# Reading a nanobody's interface with a primase domain

The starting design is a nanobody of 118 residues that lies against a largely helical face of its target, a primase C-terminal domain-containing protein from Enterobacteriaceae. Every structure and binding outcome here comes from computation, not from experiment. Residues are numbered sequentially along each chain, not by an antibody scheme.

Target: KKEVRKSIVAEGRNTALFDNLRFYAYSIIFKYQKNDDFCGFMSALEEEAENINDSFEDQLSFKEINHTIRSISSWVWGTFDSDTFSEIQSNRAKK

Starting nanobody: QVQLVESGGGLVQPGGSLRLSCAASGFTFSSAFMNWYRQVPGQGLEWVTSIDDGGNTNYADSVKGRFTVSRDNPKSTVSLQMNSLKPEDTGVYYCMAIIPGGDIEIHWGQGTQVTVSS

Folding the sequences together gives this model.
Amino acid sequence: KKEVRKSIVAEGRNTALFDNLRFYAYSIIFKYQKNDDFCGFMSALEEEAENINDSFEDQLSFKEINHTIRSISSWVWGTFDSDTFSEIQSNRAKK
Amino acid sequence: QVQLVESGGGLVQPGGSLRLSCAASGFTFSSAFMNWYRQVPGQGLEWVTSIDDGGNTNYADSVKGRFTVSRDNPKSTVSLQMNSLKPEDTGVYYCMAIIPGGDIEIHWGQGTQVTVSS
Repeated sequence: KKEVRKSIVAEGRNTALFDNLRFYAYSIIFKYQKNDDFCGFMSALEEEAENINDSFEDQLSFKEINHTIRSISSWVWGTFDSDTFSEIQSNRAKK
Repeated sequence: QVQLVESGGGLVQPGGSLRLSCAASGFTFSSAFMNWYRQVPGQGLEWVTSIDDGGNTNYADSVKGRFTVSRDNPKSTVSLQMNSLKPEDTGVYYCMAIIPGGDIEIHWGQGTQVTVSS
């Protein structure tokens, strides 16, 4: 991301898609990970990406959207770990 | 070692306000993506808000317009201002850091209780 530019209005549709979709991914990831349901996670991201794209006057192509979906899903699924949170809850009960 | 310590929770009446704080240590705070999650007993973990390293924010629909997340990089803190609190906001609020690097790390705080009740 370019730190030397004001990006809110001047960021392209790809940047807006990426930012909104990754925040959405954060909001739903643990729901899908607890059931080991990557396919459901992907479907939810695809649906949300289409909703975001529909809000643009000049919509992104399927290829552009799909690239963003795959990048976010792979990274978030591989990084987030619901088992670690379960251990935190257990340790909190002991405190 | 990475530490995240939440504070500021408590009992408040509906319509009231609270300000939560998360003090961070053991990593480069200015590069981390900071998050607030909450859990109602017997229910799953619900995302509340995030603030990235550039200061970009996003909020769950249920809290938009009422909650404001902010970060103070010199003090290594992230804060959550909660206004117009409702009983459904009751829960344990957790600070979580996503630390970028070769191996991306996720770290959680211990949580702070927020109770909105008459």

The nanobody's framework supplies much of the contact. Its Y37, L45, W47, Y94 and W108 cover the target's Y26, F30 and F85, and its Q39 hydrogen-bonds to the target's Q89. In CDR2, S50 and N58 rest on the target's F23, while D52 forms a salt bridge with the target's R22 close to the like-charged D19. In CDR3, M96, I98, I104 and I106 meet a patch made of the target's Y26, W75, T79 and F80. All mutations are in the nanobody.

## N58I/I98Y

What happens with an isoleucine in CDR2 and a tyrosine in CDR3? N58I/I98Y is predicted to diminish binding sharply. N58 originally touches the target's F23, and I98 nestles among its Y26, W75 and F80. Tyrosine might crowd that space, but the mutant has no reliable pose in which to check.

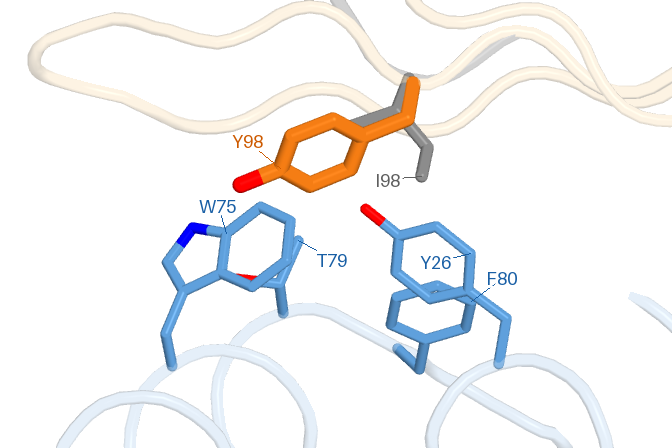
I98Y, laid onto the earlier pose, with the old side chain in gray, the new one in orange and the target's Y26, W75, T79 and F80 in blue. Throughout, dashed lines are the polar contacts of just the one model drawn; the text counts only contacts that most of the models share.

## S50F/I104V

How about enlarging a CDR2 side chain and trimming one in CDR3? S50F/I104V comes out far behind the starting design in the prediction. Phenylalanine adds a ring where serine already meets the target's F23, and valine shortens the reach toward its W75 and T79. Either could matter, since no dependable placement emerges.

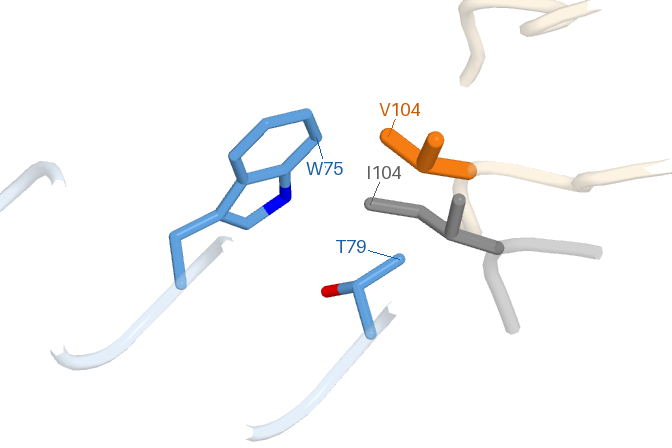
I104V beside the target's W75 and T79.

## N58G/I98L

What do glycine and leucine do at positions 58 and 98? N58G/I98L is expected to help, and becomes the best design so far. G58 only grazes the target's F23, and L98 keeps F80 while letting go of Y26 and W75. Elsewhere, the nanobody's Q39, W47 and S50 gain contact with the target's F85, F23 and Y26, respectively. Perhaps the pair lets neighboring residues settle closer.

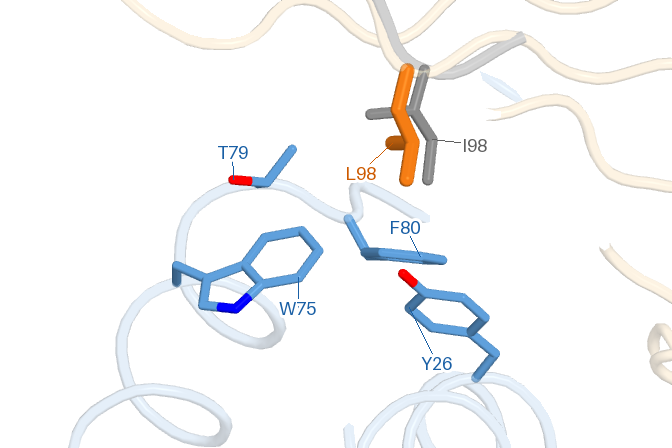
I98L among the target's Y26, W75, T79 and F80.

## N56W/I106V

Does tryptophan in CDR2 go with valine in CDR3? With N56W/I106V, predicted binding is weaker than for the best design so far. Like the asparagine before it, W56 merely brushes the target's R22 and F23. Position 106 trades the target's F80 for T79, so the mutant may give up useful nonpolar contact while burying little of its new ring.

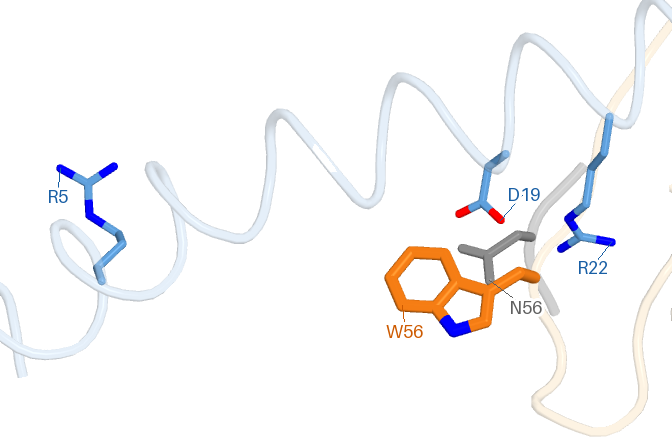
N56W near the target's R5, D19 and R22.

## S31Y/G101A

What comes of a tyrosine in CDR1 and an extra methyl group in CDR3? S31Y/G101A is inferior by the score. Neither position holds a steady contact with the target before or after, so the contacts leave this result unexplained.

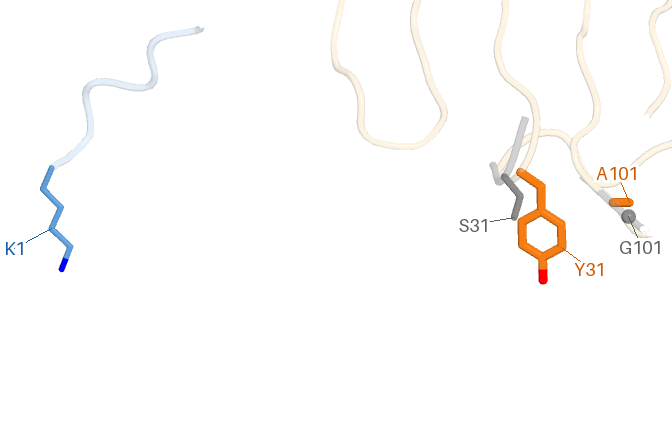
S31Y and G101A, shown with the target's K1.

## S31Q/I104M

And two long, flexible side chains? S31Q/I104M leaves predicted binding about the same, and is not kept. Position 31 in CDR1 still has no lasting partner. In CDR3, methionine only skims the target's W75 and T79, where isoleucine sits snugly, which suggests that this packing can loosen at little cost.

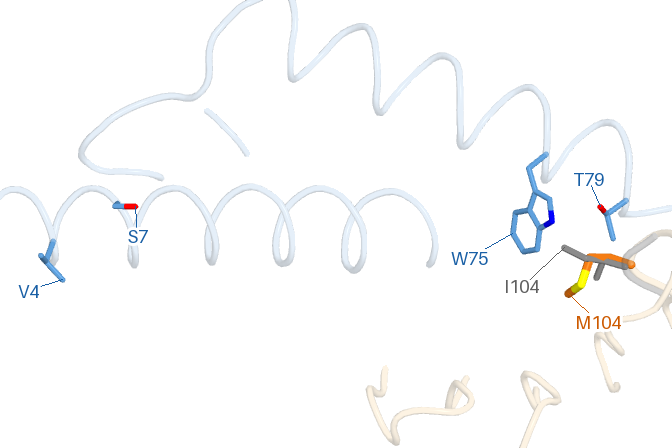
I104M with the target's V4, S7, W75 and T79.

## F33Y/D52N

What follows from adding a hydroxyl in CDR1 and removing a charge in CDR2? F33Y/D52N is expected to hurt badly. Either ring at position 33 makes only glancing contact with the target's R22 and Y26. N52 hydrogen-bonds to the target's D19 and touches F23, but the salt bridge to R22 is gone. The nanobody's L98 gains the target's Y26 while its Q39 loses F85. In this pose, leaving the arginine without its acidic partner is a plausible cost.

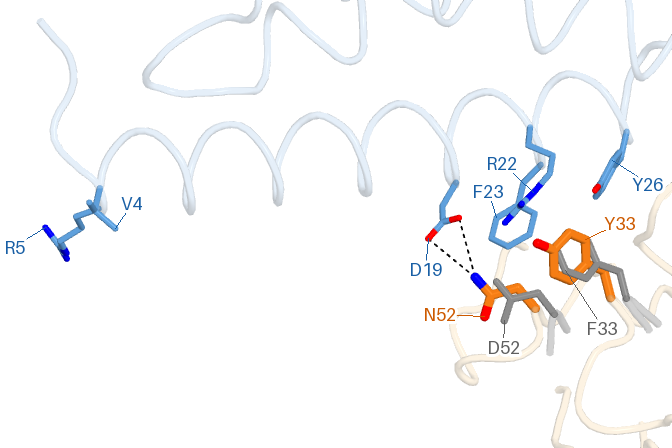
D52N and F33Y with the target's D19, R22, F23 and Y26.

## D52N/P100I

How does that asparagine fare alongside an isoleucine in CDR3? Predicted binding is much weaker for D52N/P100I. Again a hydrogen bond to the target's D19 replaces the bridge to R22. Position 100 has no steady contact either way, but the nanobody's L98 slides from the target's F80 to Y26. The lost bridge and an altered loop could both contribute.

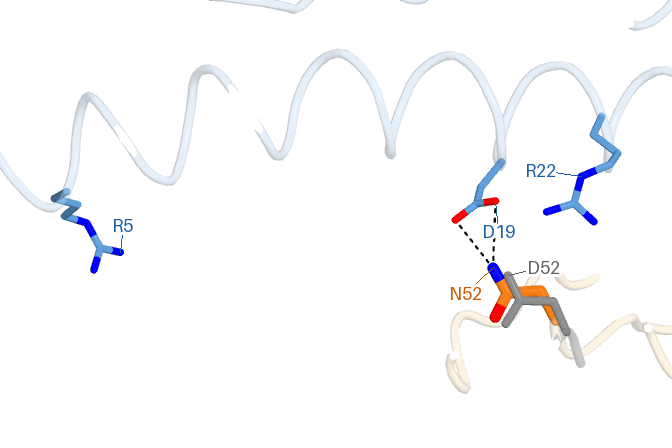
D52N beside the target's R5, D19 and R22.

## S31E/M96W

What about an acid in CDR1 with a tryptophan at the base of CDR3? S31E/M96W is far inferior by the score, and yields no trustworthy pose. S31 has no regular target contact to lose, whereas M96 lies against the target's F80. A rigid double ring may not fit where pliable methionine does, though the mutations are not tested apart.

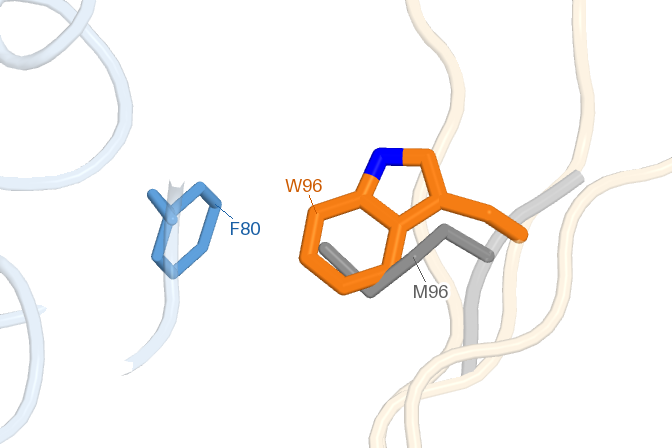
M96W next to the target's F80.

## D52K/I106L

What if the CDR2 charge is reversed and a CDR3 isoleucine becomes leucine? D52K/I106L comes out behind in the prediction. K52 forms a salt bridge with the target's D19 and leans on F23, but now sits near the positive R22. L106 retains the target's F80, and L98 picks up Y26. With opposite charges side by side on the target, reversal seems to exchange one repulsion for another.

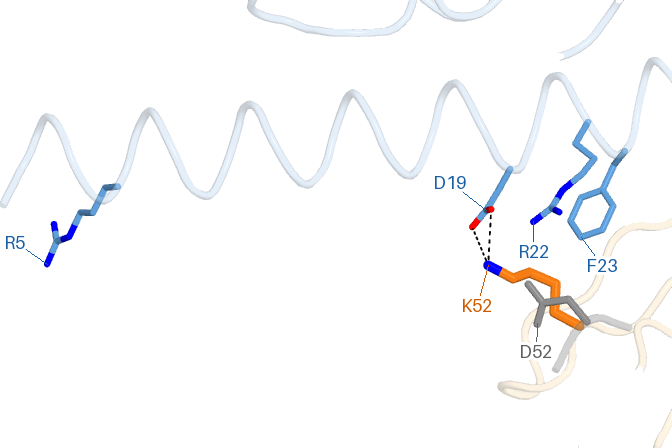
D52K among the target's R5, D19, R22 and F23.

## G58S/P100I

How does replacing a CDR2 glycine and a CDR3 proline play out? G58S/P100I is predicted to diminish binding greatly. Beforehand, G58 scarcely reaches the target's F23 and P100 has no steady partner; afterward, the complex cannot be placed with confidence. P100I has now appeared in two poor mutants, but never alone.

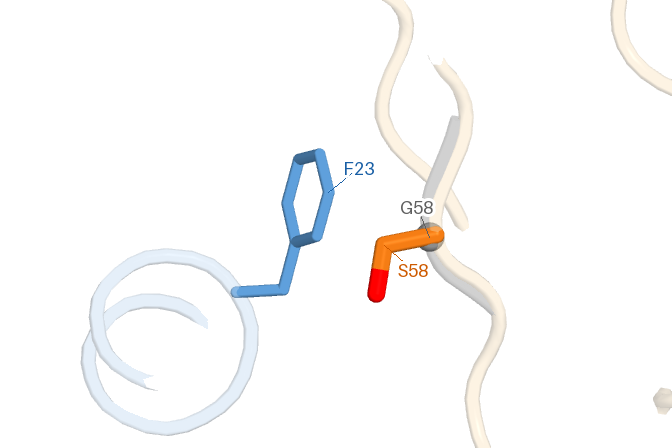
G58S, laid onto the earlier pose, beside the target's F23.

## G58W/L98M

What do tryptophan in CDR2 and methionine in CDR3 bring? G58W/L98M falls far behind in the prediction. It puts the largest side chain where glycine skirts the target's F23, and changes the leucine resting on F80. Crowding at position 58 is conceivable, but the pose is too uncertain to show it.

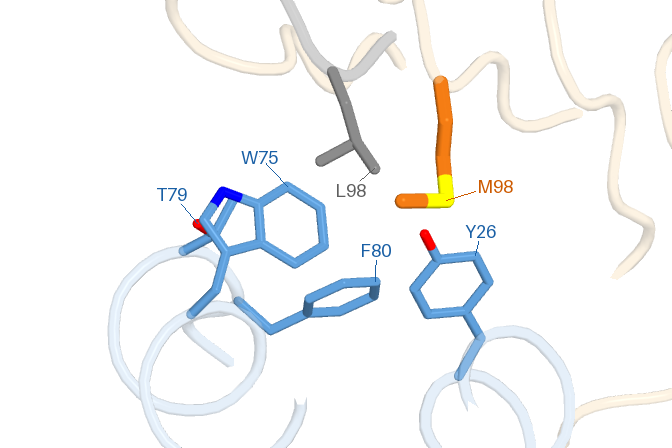
L98M with the target's Y26, W75, T79 and F80.

## P100F/I104P

Suppose CDR3 swaps one proline for phenylalanine and gains another farther along? P100F/I104P is predicted to boost binding, and both mutations are carried forward. Position 100, previously without a partner, now lays a ring on the target's W75, while P104 keeps only T79. The nanobody's F33 also reaches W75, and its W108 hydrogen-bonds to the target's T84, though D52 no longer packs against R22. Moving the proline may reshape the loop to allow this aromatic contact.

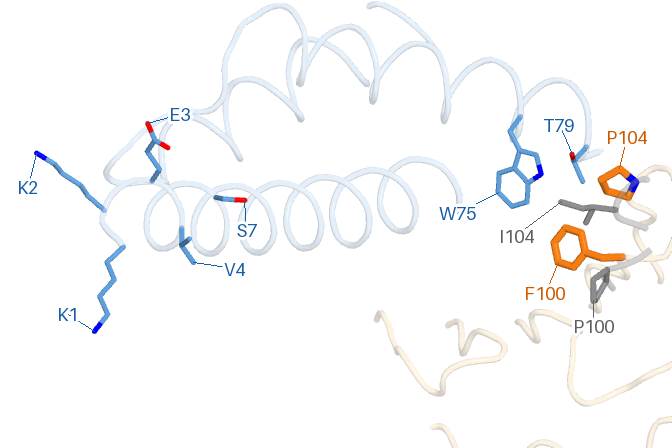
I104P and P100F with the target's V4, S7, W75 and T79.

## L98D/F100Y

What happens when CDR3 takes on an acid and a hydroxyl? L98D/F100Y is superior by the score and becomes the best design so far. The pose shifts. Where L98 touches the target's F80, D98 instead forms a salt bridge with R22 and a hydrogen bond with Y26, packing against both. The ring at 100 moves from the target's W75 to F18.

The nanobody's F33 also leaves W75, settling on the target's D19, R22 and F23. Its Q39 loses the hydrogen bond to Q89, and its W47 loses F23. Charge is usually costly at a nonpolar site, but this carboxylate finds both an opposite charge and a hydrogen-bond donor, which likely offsets the cost.

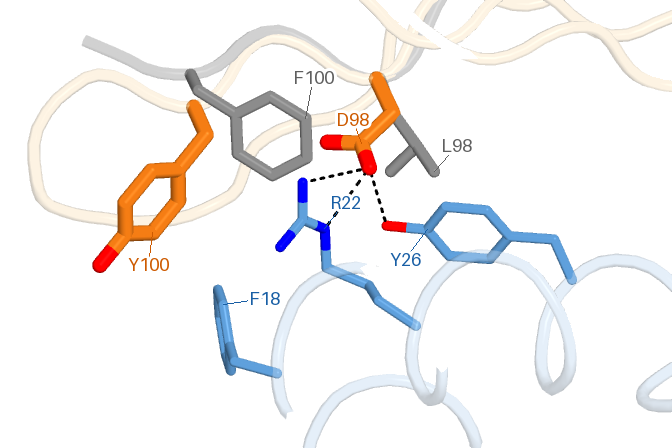
L98D and F100Y with the target's F18, R22 and Y26, the old binder laid onto the new pose.

## F33I/S50T

How do beta-branched side chains do in CDR1 and CDR2? F33I/S50T is expected to hurt a great deal. T50 touches the target's F23 just as serine does. I33 keeps F23 too, but loses D19 and R22, suggesting that isoleucine cannot cover the surface a flat ring spans.

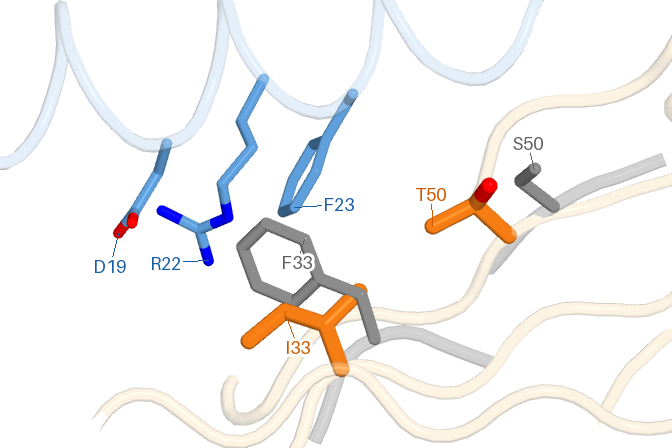
F33I and S50T by the target's D19, R22 and F23.

## D52N/G58M

What does D52N do now, paired with a methionine in CDR2? Predicted binding is stronger with D52N/G58M, and both mutations are kept. M58 packs against the target's F23, which glycine hardly reaches, and its flexible, nonpolar chain suits an aromatic surface. Position 52 touches F23 before and after.

D52N earlier belonged to two much poorer mutants, but D52 was then bridging to the target's R22. With D98 in that role, the charge at 52 is probably dispensable.

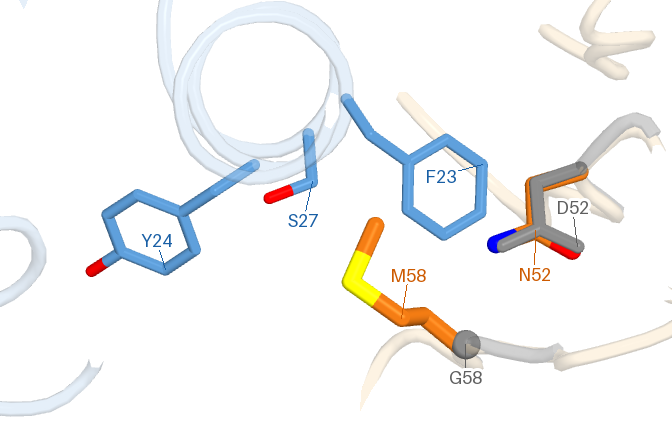
G58M and D52N near the target's F23, Y24 and S27.

## F33D/M96V

What about an acid in CDR1 and a shorter side chain in CDR3? F33D/M96V is predicted to diminish binding severely. D33 gains a salt bridge to the target's R22 and a hydrogen bond to Y26, but gives up the ring's packing on D19, R22 and F23. V96 loses the target's Y26 and only brushes F80. The nanobody's Y37 gains F80, while its P104 loses F18. Polar bonds to partners that D98 already serves apparently cannot repay the lost packing.

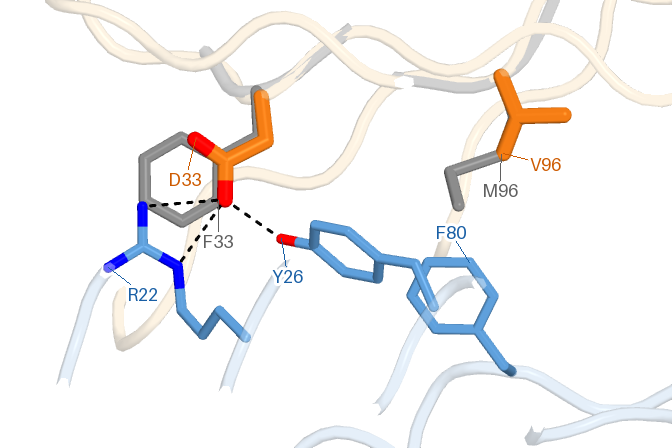
F33D and M96V with the target's R22, Y26 and F80, the old binder laid onto the new pose.

## F33L/E105N

How does leucine in CDR1 combine with asparagine in CDR3? F33L/E105N is inferior by the score and is set aside. N105 rests on the target's W75, which glutamate only grazes. L33, like isoleucine, holds the target's F23 but loses D19 and R22, again pointing to the value of the ring.

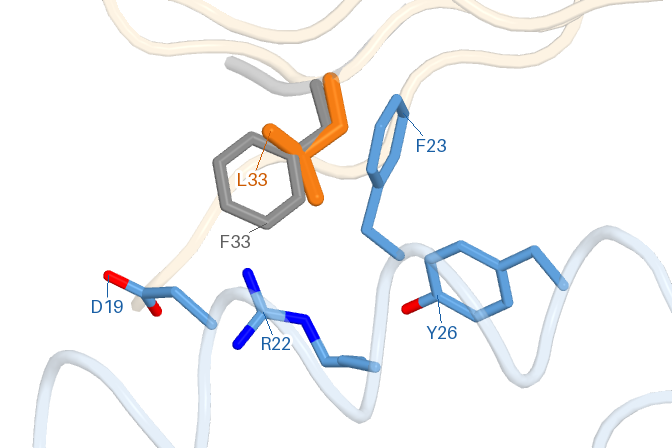
F33L with the target's D19, R22, F23 and Y26.

## The resulting design and what the target wants

The best design overall is the one reached with D52N/G58M. Relative to the start it carries D52N/N58M/I98D/P100Y/I104P, its modelled interface is confident, and its predicted binding is far stronger.

Final nanobody: QVQLVESGGGLVQPGGSLRLSCAASGFTFSSAFMNWYRQVPGQGLEWVTSINDGGNTMYADSVKGRFTVSRDNPKSTVSLQMNSLKPEDTGVYYCMADIYGGDPEIHWGQGTQVTVSS

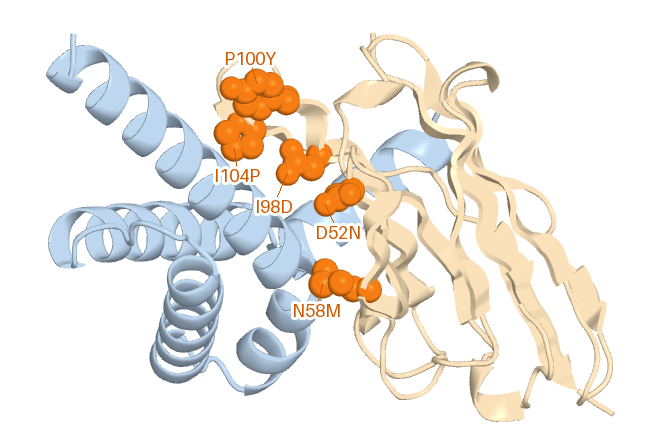
The whole final complex, with the target pale blue, the nanobody pale orange and the side chains that differ from the start as orange spheres.

The predictions favor broad packing over the target's aromatic residues. The unchanged framework residues Y37, L45, Y94 and W108 cover the target's F30 and F85, with backbone hydrogen bonds from W108 and G109 to its R92. In CDR3, nonpolar M96 and I106 meet the target's F80, and P104 lies against its F18, R22 and W75. An aromatic residue at 100 features in two improvements, although Y100 is not among the final steady contacts. Around the target's F23, the favored set is phenylalanine at 33, a small serine at 50, asparagine at 52 and methionine at 58.

The predictions also favor a well-placed acid for the target's R22, here D98, which hydrogen-bonds to Y26 as well. They disfavor leaving that arginine unpaired or putting lysine near it, replacing F33, introducing large rings at 50, 56, 58 or 96, and shortening the side chains that reach the target's F80. Because every mutant changes two positions, these preferences are inferences from pairs, and each may depend on the pose.